Interviewer: The target is a bacterial BlaI/MecI/CopY family transcriptional regulator: MDKNVPELSKSEYDILRILWKQGELTVREVHDSLKGTRKWAYSTTKTMMDRMARKKYLERRPFHRIYLYKPLISKPQGIMKWVEFFADRVLEMDISSTVALFGKTDSLNSEEIEELIRLLETSGNNKDK

The starting minibinder is: MSDEEKLKKVIKLADEIVKELKEKDMDPKQSKYITGFAEMLVDLAKHHPEDYDMFIIMLEAMLKVVKQ

Co-folded model of the target and the binder:
């Protein structure tokens, strides 16, 4: 497995951000939300979302004759993937101190901050005690 | 700070990171990862203004590490 790129790409973040805000959606609904942000064909959006379902970033479930997708990765989990990627490649980043700064941001609500703290506690970077 | 000022700060921080990487003659593979990540954060900041603070925090942490 190639670990030289972030596990959560900008394109995957775009899709997750829509689903985090709007809940469970079809490919068409996600694609229509992306039109102001990305110039992707519908088939590109579908391919990305189906790949994300295989990666367990999304859950795909049938509903009548269509599929609905919901996020399986929370926003704190996505942030943690980025922090860990940088720490692994750049070294000497204090992950705990960096994560603590996110507690001061308006971009996360209190439940998301609590989840980020739990993820930090279960991270390999915290078990050196 | 206004949203426009925050976006300018995001871009400035990313540019500073790239400049530091060149000045320090950092390993090309590490430099590529860091540059790519900084560019990703700029792109995300343009498209998700509600998340500016997160991107600023990450970029400031990255710059501090690259400068040391």
């Amino acid at each position: 497995m190639d670990k030289n790129v972030p596990e959560l790409s900008k394109s995957e973040y775009d899709i997750l951000r829509i689903l985090w805000k709007q809940g469970e959606l079809t490919v068409r609904e996600v694609h229509d939300s992306l039109k102001g942000t990305r110039k992707w064909a519908y088939s590109t959006t579908k391919t990305m979302m189906d790949r994300m379902a295989r990666k367990k970033y999304l859950e795909r479930r049938p509903f009548h004759r269509i599929y609905l997708y919901k996020p399986l990765i929370s926003k704190p989990q996505g942030i943690m993937k980025w922090v860990e990627f940088f720490a692994d490649r750049v070294l000497e980043m204090d992950i705990s101190s960096t994560v603590a700064l996110f507690g001061k941001t308006d971009s996360l609500n209190s439940e998301e901050i609590e989840e980020l703290i739990r993820l930090l506690e279960t991270s390999g970077n915290n078990k050196d005690k | 700070m206004s949203d426009e000022e925050k976006l300018k700060k995001v871009i400035k921080l990313a540019d500073e990171i790239v400049k530091e990487l060149k000045e320090k003659d950092m390993d090309p593979k590490q430099s590529k990862y860091i540059t790519g990540f900084a560019e990703m954060l700029v792109d995300l900041a343009k498209h998700h203004p509600e998340d500016y603070d997160m991107f600023i925090i990450m970029l400031e942490a990255m710059l501090k590490v690259v400068k040391q």

Every structure and outcome here is computed rather than measured.

Could the binder mutations E50->L/Y52->K/M54->Q weaken the interaction?

Designer: Yes, they are predicted to weaken it greatly. Leucine cannot keep E50's salt bridge to target R17, and glutamine puts a polar group where M54 lies against target I79 and F102. Y52 has no steady contact to lose. The variant cannot be placed reliably, so these explanations are inferences.

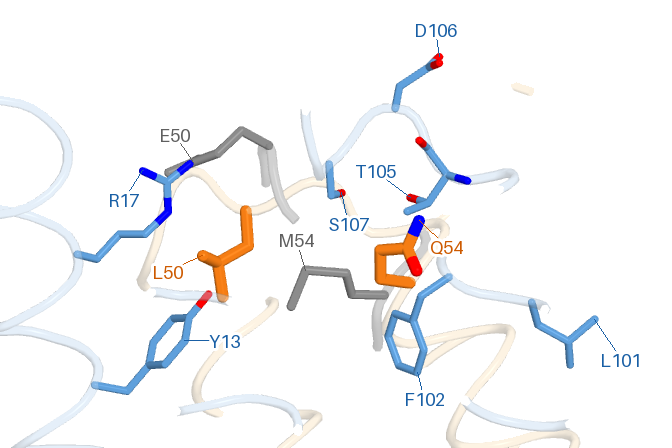
Binder M54->Q/E50->L laid onto the earlier pose near target R17 and F102, with old side chains gray, new ones orange and target residues blue. Here and below, any dashes link polar atoms that lie close in one sampled model; the discussion ignores those that don't recur across predictions.

Interviewer: Would I34->K/E50->Q/M54->F/M58->V be worth keeping?

Designer: No, predicted binding declines sharply, and no dependable pose emerges. Lysine brings a charge to where I34 meets the target's hydrophobic F86 and V90, and valine shortens M58's reach toward target V83 and F86. Binder position 50 also loses its charge and 54 gains a ring, so no single cause stands out.

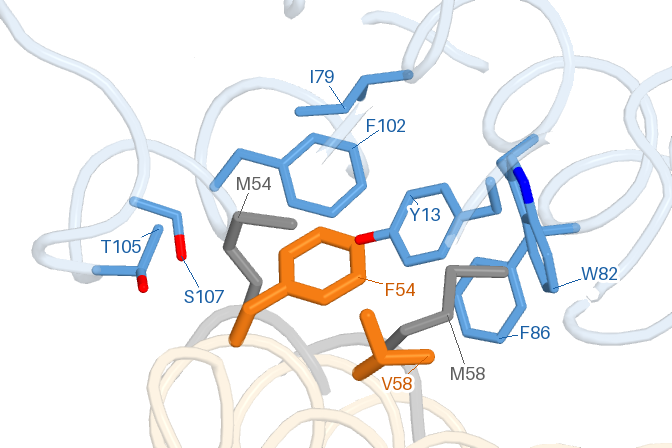
Binder M54->F/M58->V with target I79, W82, F86 and F102.

Interviewer: How does Q30->E/E50->W/M54->F affect the favourability of binding?

Designer: It is predicted to fall steeply, leaving the new contacts uncertain. Binder Q30 only grazes the target. Likelier causes are losing the salt bridge to target R17, or fitting a rigid ring where flexible methionine lies against target I79 and F102.

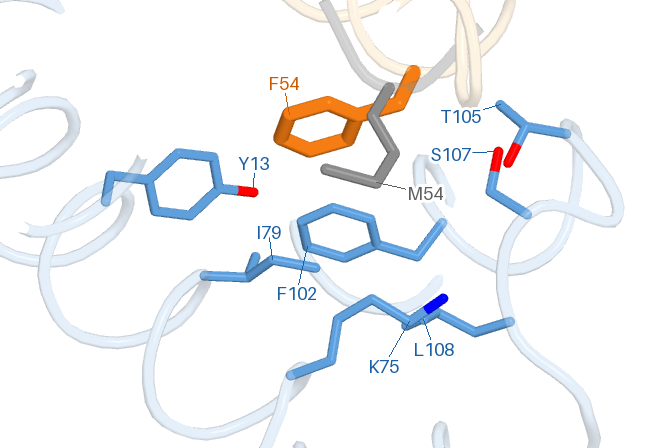
Binder M54->F with target K75, I79 and F102.

Interviewer: Does I34->L/H48->K/M54->I hurt binding?

Designer: Yes, badly, in the prediction. Binder H48 hydrogen-bonds to target D14 and touches target R17, which might repel a lysine. The other mutations stay hydrophobic but change shape against target F86 and F102. Without a trustworthy pose, their roles remain unclear.

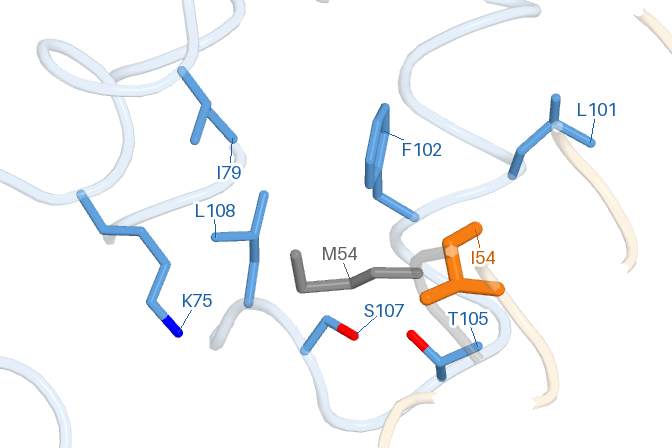
Binder M54->I with target I79, L101 and F102.

Interviewer: Tell me whether Q30->H affects binding.

Designer: It seems to: predicted binding improves greatly. Glutamine only brushes target residues 89 to 91, whereas histidine hydrogen-bonds to the backbone of target V90 and rests against V90 and E92. The ring may anchor this part of binder helix 2. Nearby contacts shift too, with binder Y33 gaining target F85 and binder I34 losing its contacts. This becomes the best design so far.

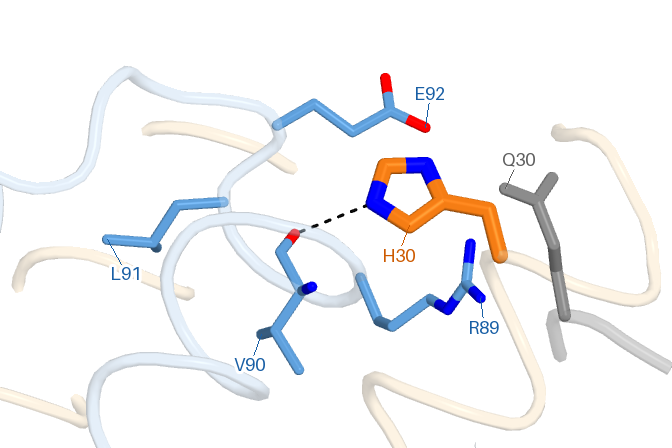
Binder Q30->H with target R89, V90, L91 and E92.

Interviewer: Could H30->Q/Y33->N/M40->F weaken that design's interaction?

Designer: Yes, a large weakening is expected. Glutamine keeps the backbone hydrogen bond but no longer nestles against target V90. Asparagine bonds to the backbone of target R89 but gives up tyrosine's contacts with target N4 and F85. Phenylalanine adds contacts with target P6, S9 and K10, apparently without compensating.

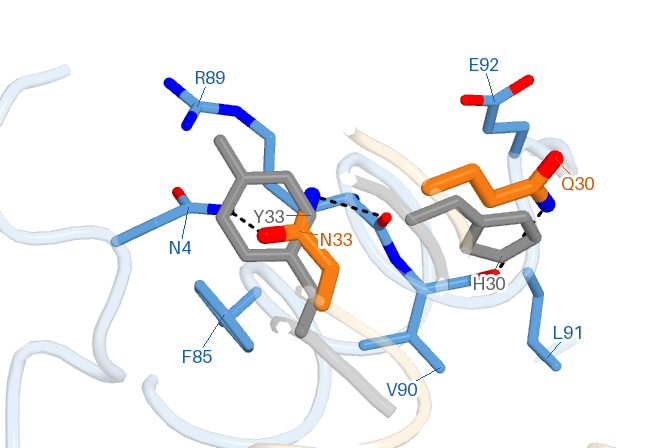
Binder Y33->N/H30->Q with target N4, F85, R89 and V90.

Interviewer: If H47->D were adopted, would it be worth keeping?

Designer: No, predicted binding declines. Aspartate keeps the contact with target T37 and forms a salt bridge to target K10, but sits near the target's negative D14. Binder D43 also loses its bridge to target R38, and binder Y33 its hydrogen bond to target N4. These costs may outweigh the gain in this design.

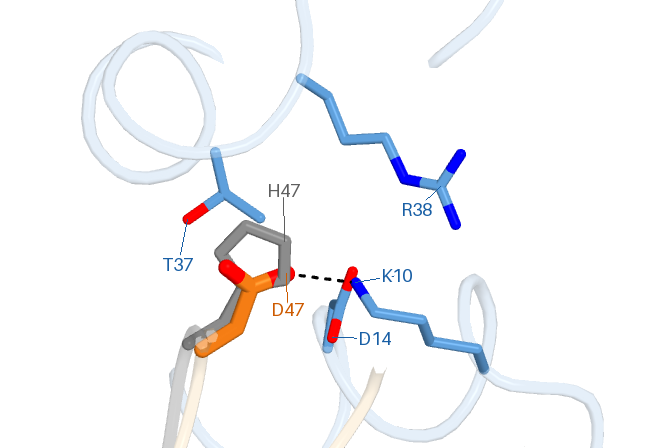
Binder H47->D with target K10, D14, T37 and R38.

Interviewer: How is the favourability of binding affected by Y33->E?

Designer: It drops sharply in the model. Glutamate forms a salt bridge to target R89 and still touches target F85, but loses target N4. Binder H30 also slips off target V90. A charge pair seems a poor substitute for tyrosine's broad ring and hydrogen bond.

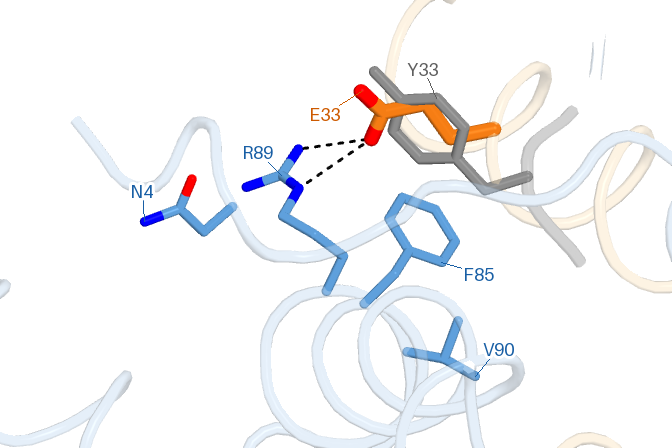
Binder Y33->E with target N4, F85 and R89.

Interviewer: Does D43->E/E50->K/A61->G/M62->I hurt binding?

Designer: Yes, the predicted loss is large, with no reliable pose. Lysine puts a positive charge beside target R17. The other mutations lengthen an acid paired with target K10 and R38, remove a methyl group touching target L91, and reshape a contact with target F86 and V90. Any could contribute.

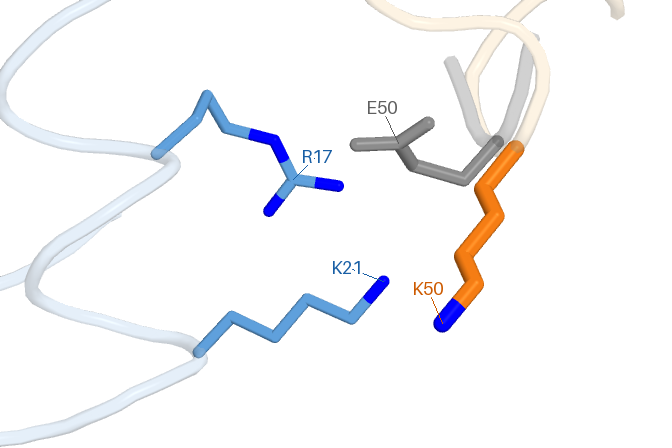
Binder E50->K laid onto the earlier pose, with target R17 and K21.

Interviewer: Tell me whether M40->Q affects binding.

Designer: It seems to: modelled binding is much weaker. Methionine lies against target W82, while glutamine loses that contact and only skims target P6, L8, S9 and K10. The tryptophan probably needs a hydrophobic partner.

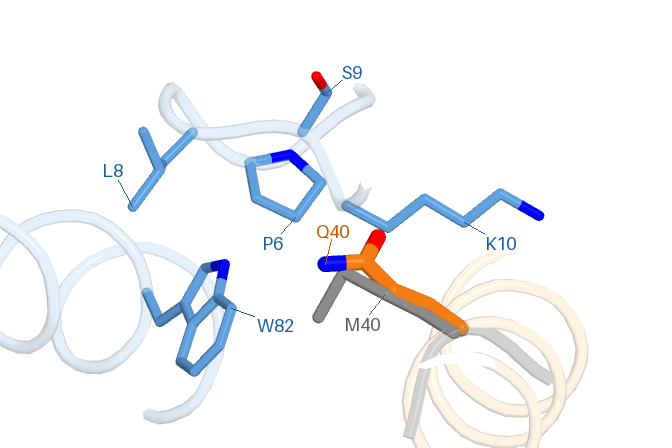
Binder M40->Q with target P6, K10 and W82.

Interviewer: Could S31->A/K32->E/M62->S weaken the interaction?

Designer: Unlikely; it is predicted to strengthen it. Binder positions 31 and 32 make no steady contact before or after, and serine largely gives up M62's contacts with target F86 and V90. However, binder I34 regains target V90, binder A61 reaches target F86, and binder H30 adds a hydrogen bond to the backbone of target R89. The helices may settle more closely, though no one mutation can be credited. This is now the best design so far.

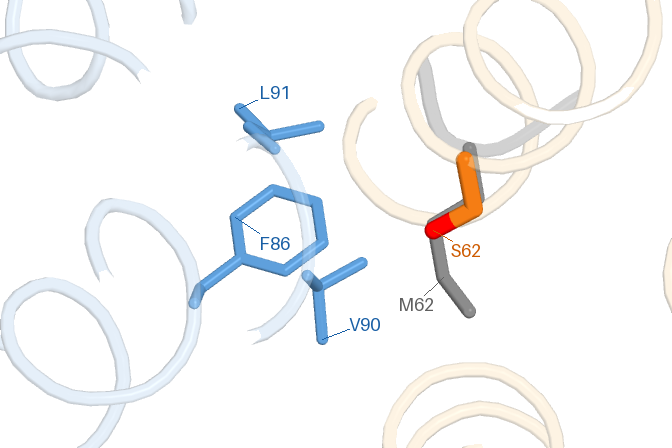
Binder M62->S with target F86, V90 and L91.

Interviewer: Would E23->K/H47->D/Y52->R/D53->H be worth keeping?

Designer: Yes, predicted binding improves, and all four carry forward. Replacing binder D53 removes a like charge near target D106, and histidine hydrogen-bonds to target T105 and the D106 backbone. Binder K6 also gains a salt bridge to that aspartate. Binder K23 makes no steady contact, and R52 only grazes target S107. Binder D47 again pairs with target K10, while binder D43 loses its bridges. Since H47->D alone fares worse, the gain plausibly arises around binder H53, but this trial doesn't isolate it.

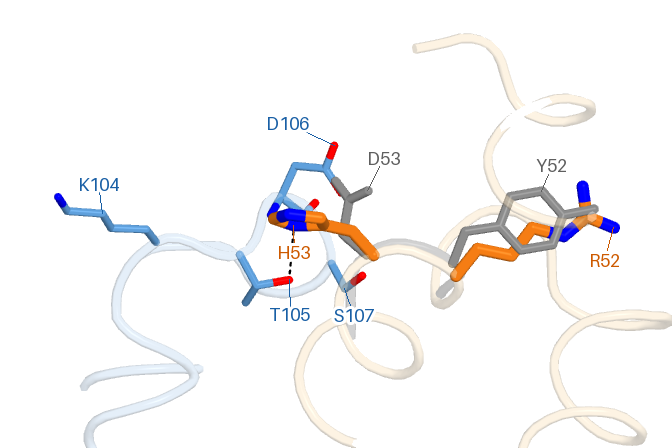
Binder D53->H/Y52->R with target T105, D106 and S107.

Interviewer: What does Y33->W/D47->K/E50->I/D51->F do to the favourability of binding?

Designer: It is predicted to fall far below that of the best design so far. The mutations remove the acids paired with target K10, R17 and K75, and put a larger ring beside target N4 and F85. Lost charge pairing is a plausible cause, although the new arrangement is unresolved.

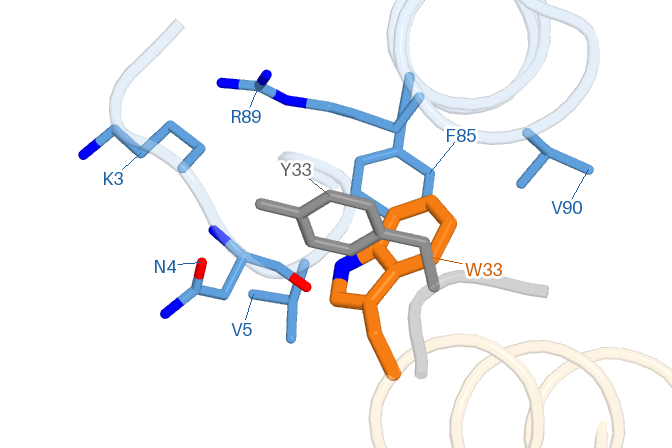
Binder Y33->W laid onto the earlier pose, with target N4, F85 and R89.

Interviewer: Does E50->K alone hurt binding?

Designer: Yes, it is predicted to hurt severely, leaving no convincing pose. Binder E50 forms a salt bridge to target R17 and a backbone hydrogen bond to target S107. Reversing its charge probably turns attraction into repulsion. That fits the poor results of every other variant replacing E50.

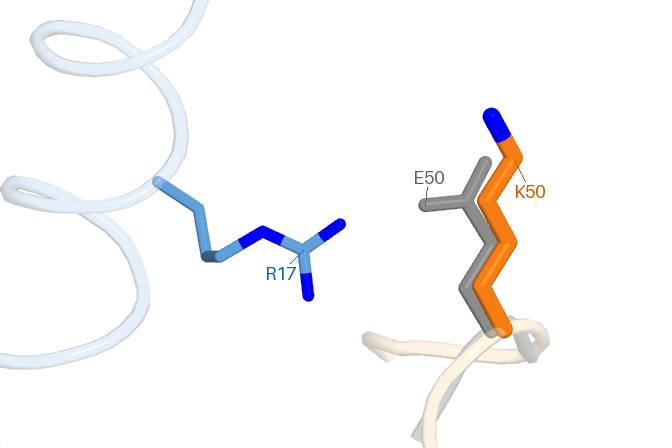
Binder E50->K laid onto the earlier pose, with target R17.

Interviewer: Tell me whether Y33->N alone affects binding.

Designer: It seems to: predicted binding weakens greatly. Asparagine still touches target F85 and R89 but loses target N4, and binder H30 loses its bond to the backbone of target R89. As with glutamate, the shorter side chain appears unable to span this site.

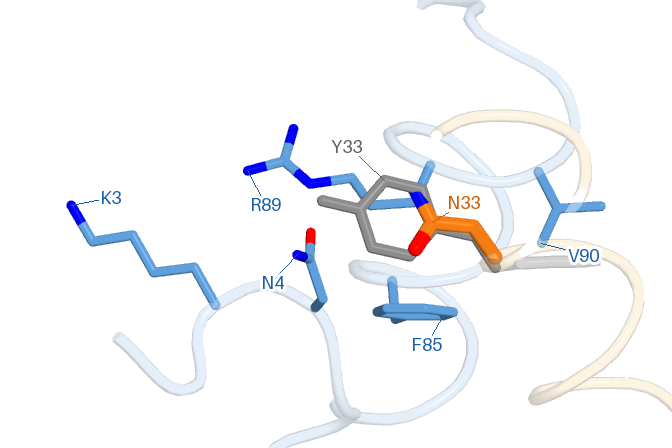
Binder Y33->N with target N4, F85 and R89.

Interviewer: Could F37->L/D43->T/D47->P/V65->I weaken the interaction?

Designer: Yes, a large loss is predicted. Leucine keeps F37's contacts with target F86 and V90 but loses P6, W82 and F85. Proline drops the salt bridge to target K10 and may strain the helix. Binder T43 and I65 retain contact with target K10 and L91, respectively. The leucine and proline are the likelier causes, though neither is isolated.

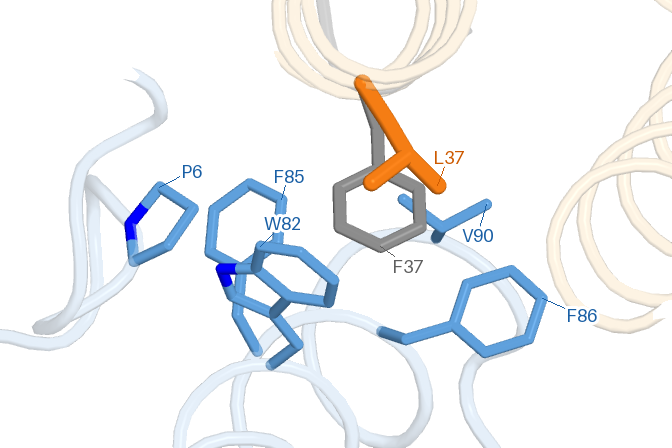
Binder F37->L with target P6, W82, F85, F86 and V90.

Interviewer: Which design is best overall?

Designer: The one carrying E23->K/Q30->H/S31->A/K32->E/H47->D/Y52->R/D53->H/M62->S, predicted to bind far better than the start: MSDEEKLKKVIKLADEIVKELKKKDMDPKHAEYITGFAEMLVDLAKDHPEDRHMFIIMLEASLKVVKQ

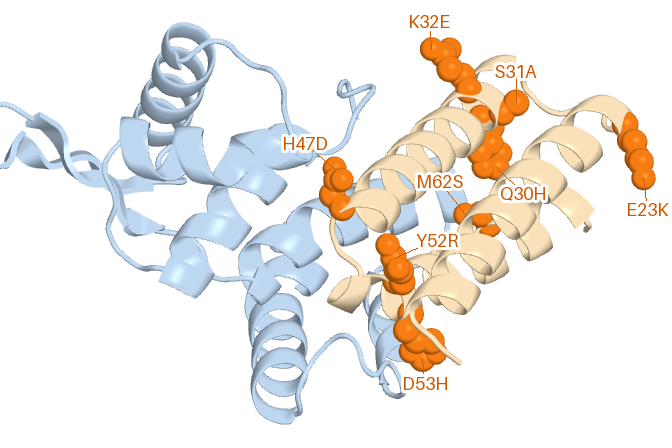
The final complex, with the target pale blue, the binder pale orange and side chains differing from the start as orange spheres.

Interviewer: What does this target want from a binder?

Designer: The predictions favor a hydrophobic centre with polar anchors around it. Binder F37 and M40 cover the target patch around W82, while binder M54, I57 and M58 meet target F102. At one edge, they favor binder histidine 30 against the backbone of target V90, and tyrosine 33 reaching target N4. Elsewhere, they favor acids at binder 50 and 51 facing target R17 and K75, and possibly histidine at 53 beside target D106.

They most clearly disfavor lysine at binder 50, short polar replacements at 33 and glutamine at 40. Replacing binder M54 or shrinking F37 also looks risky, though that evidence comes only from combined mutations.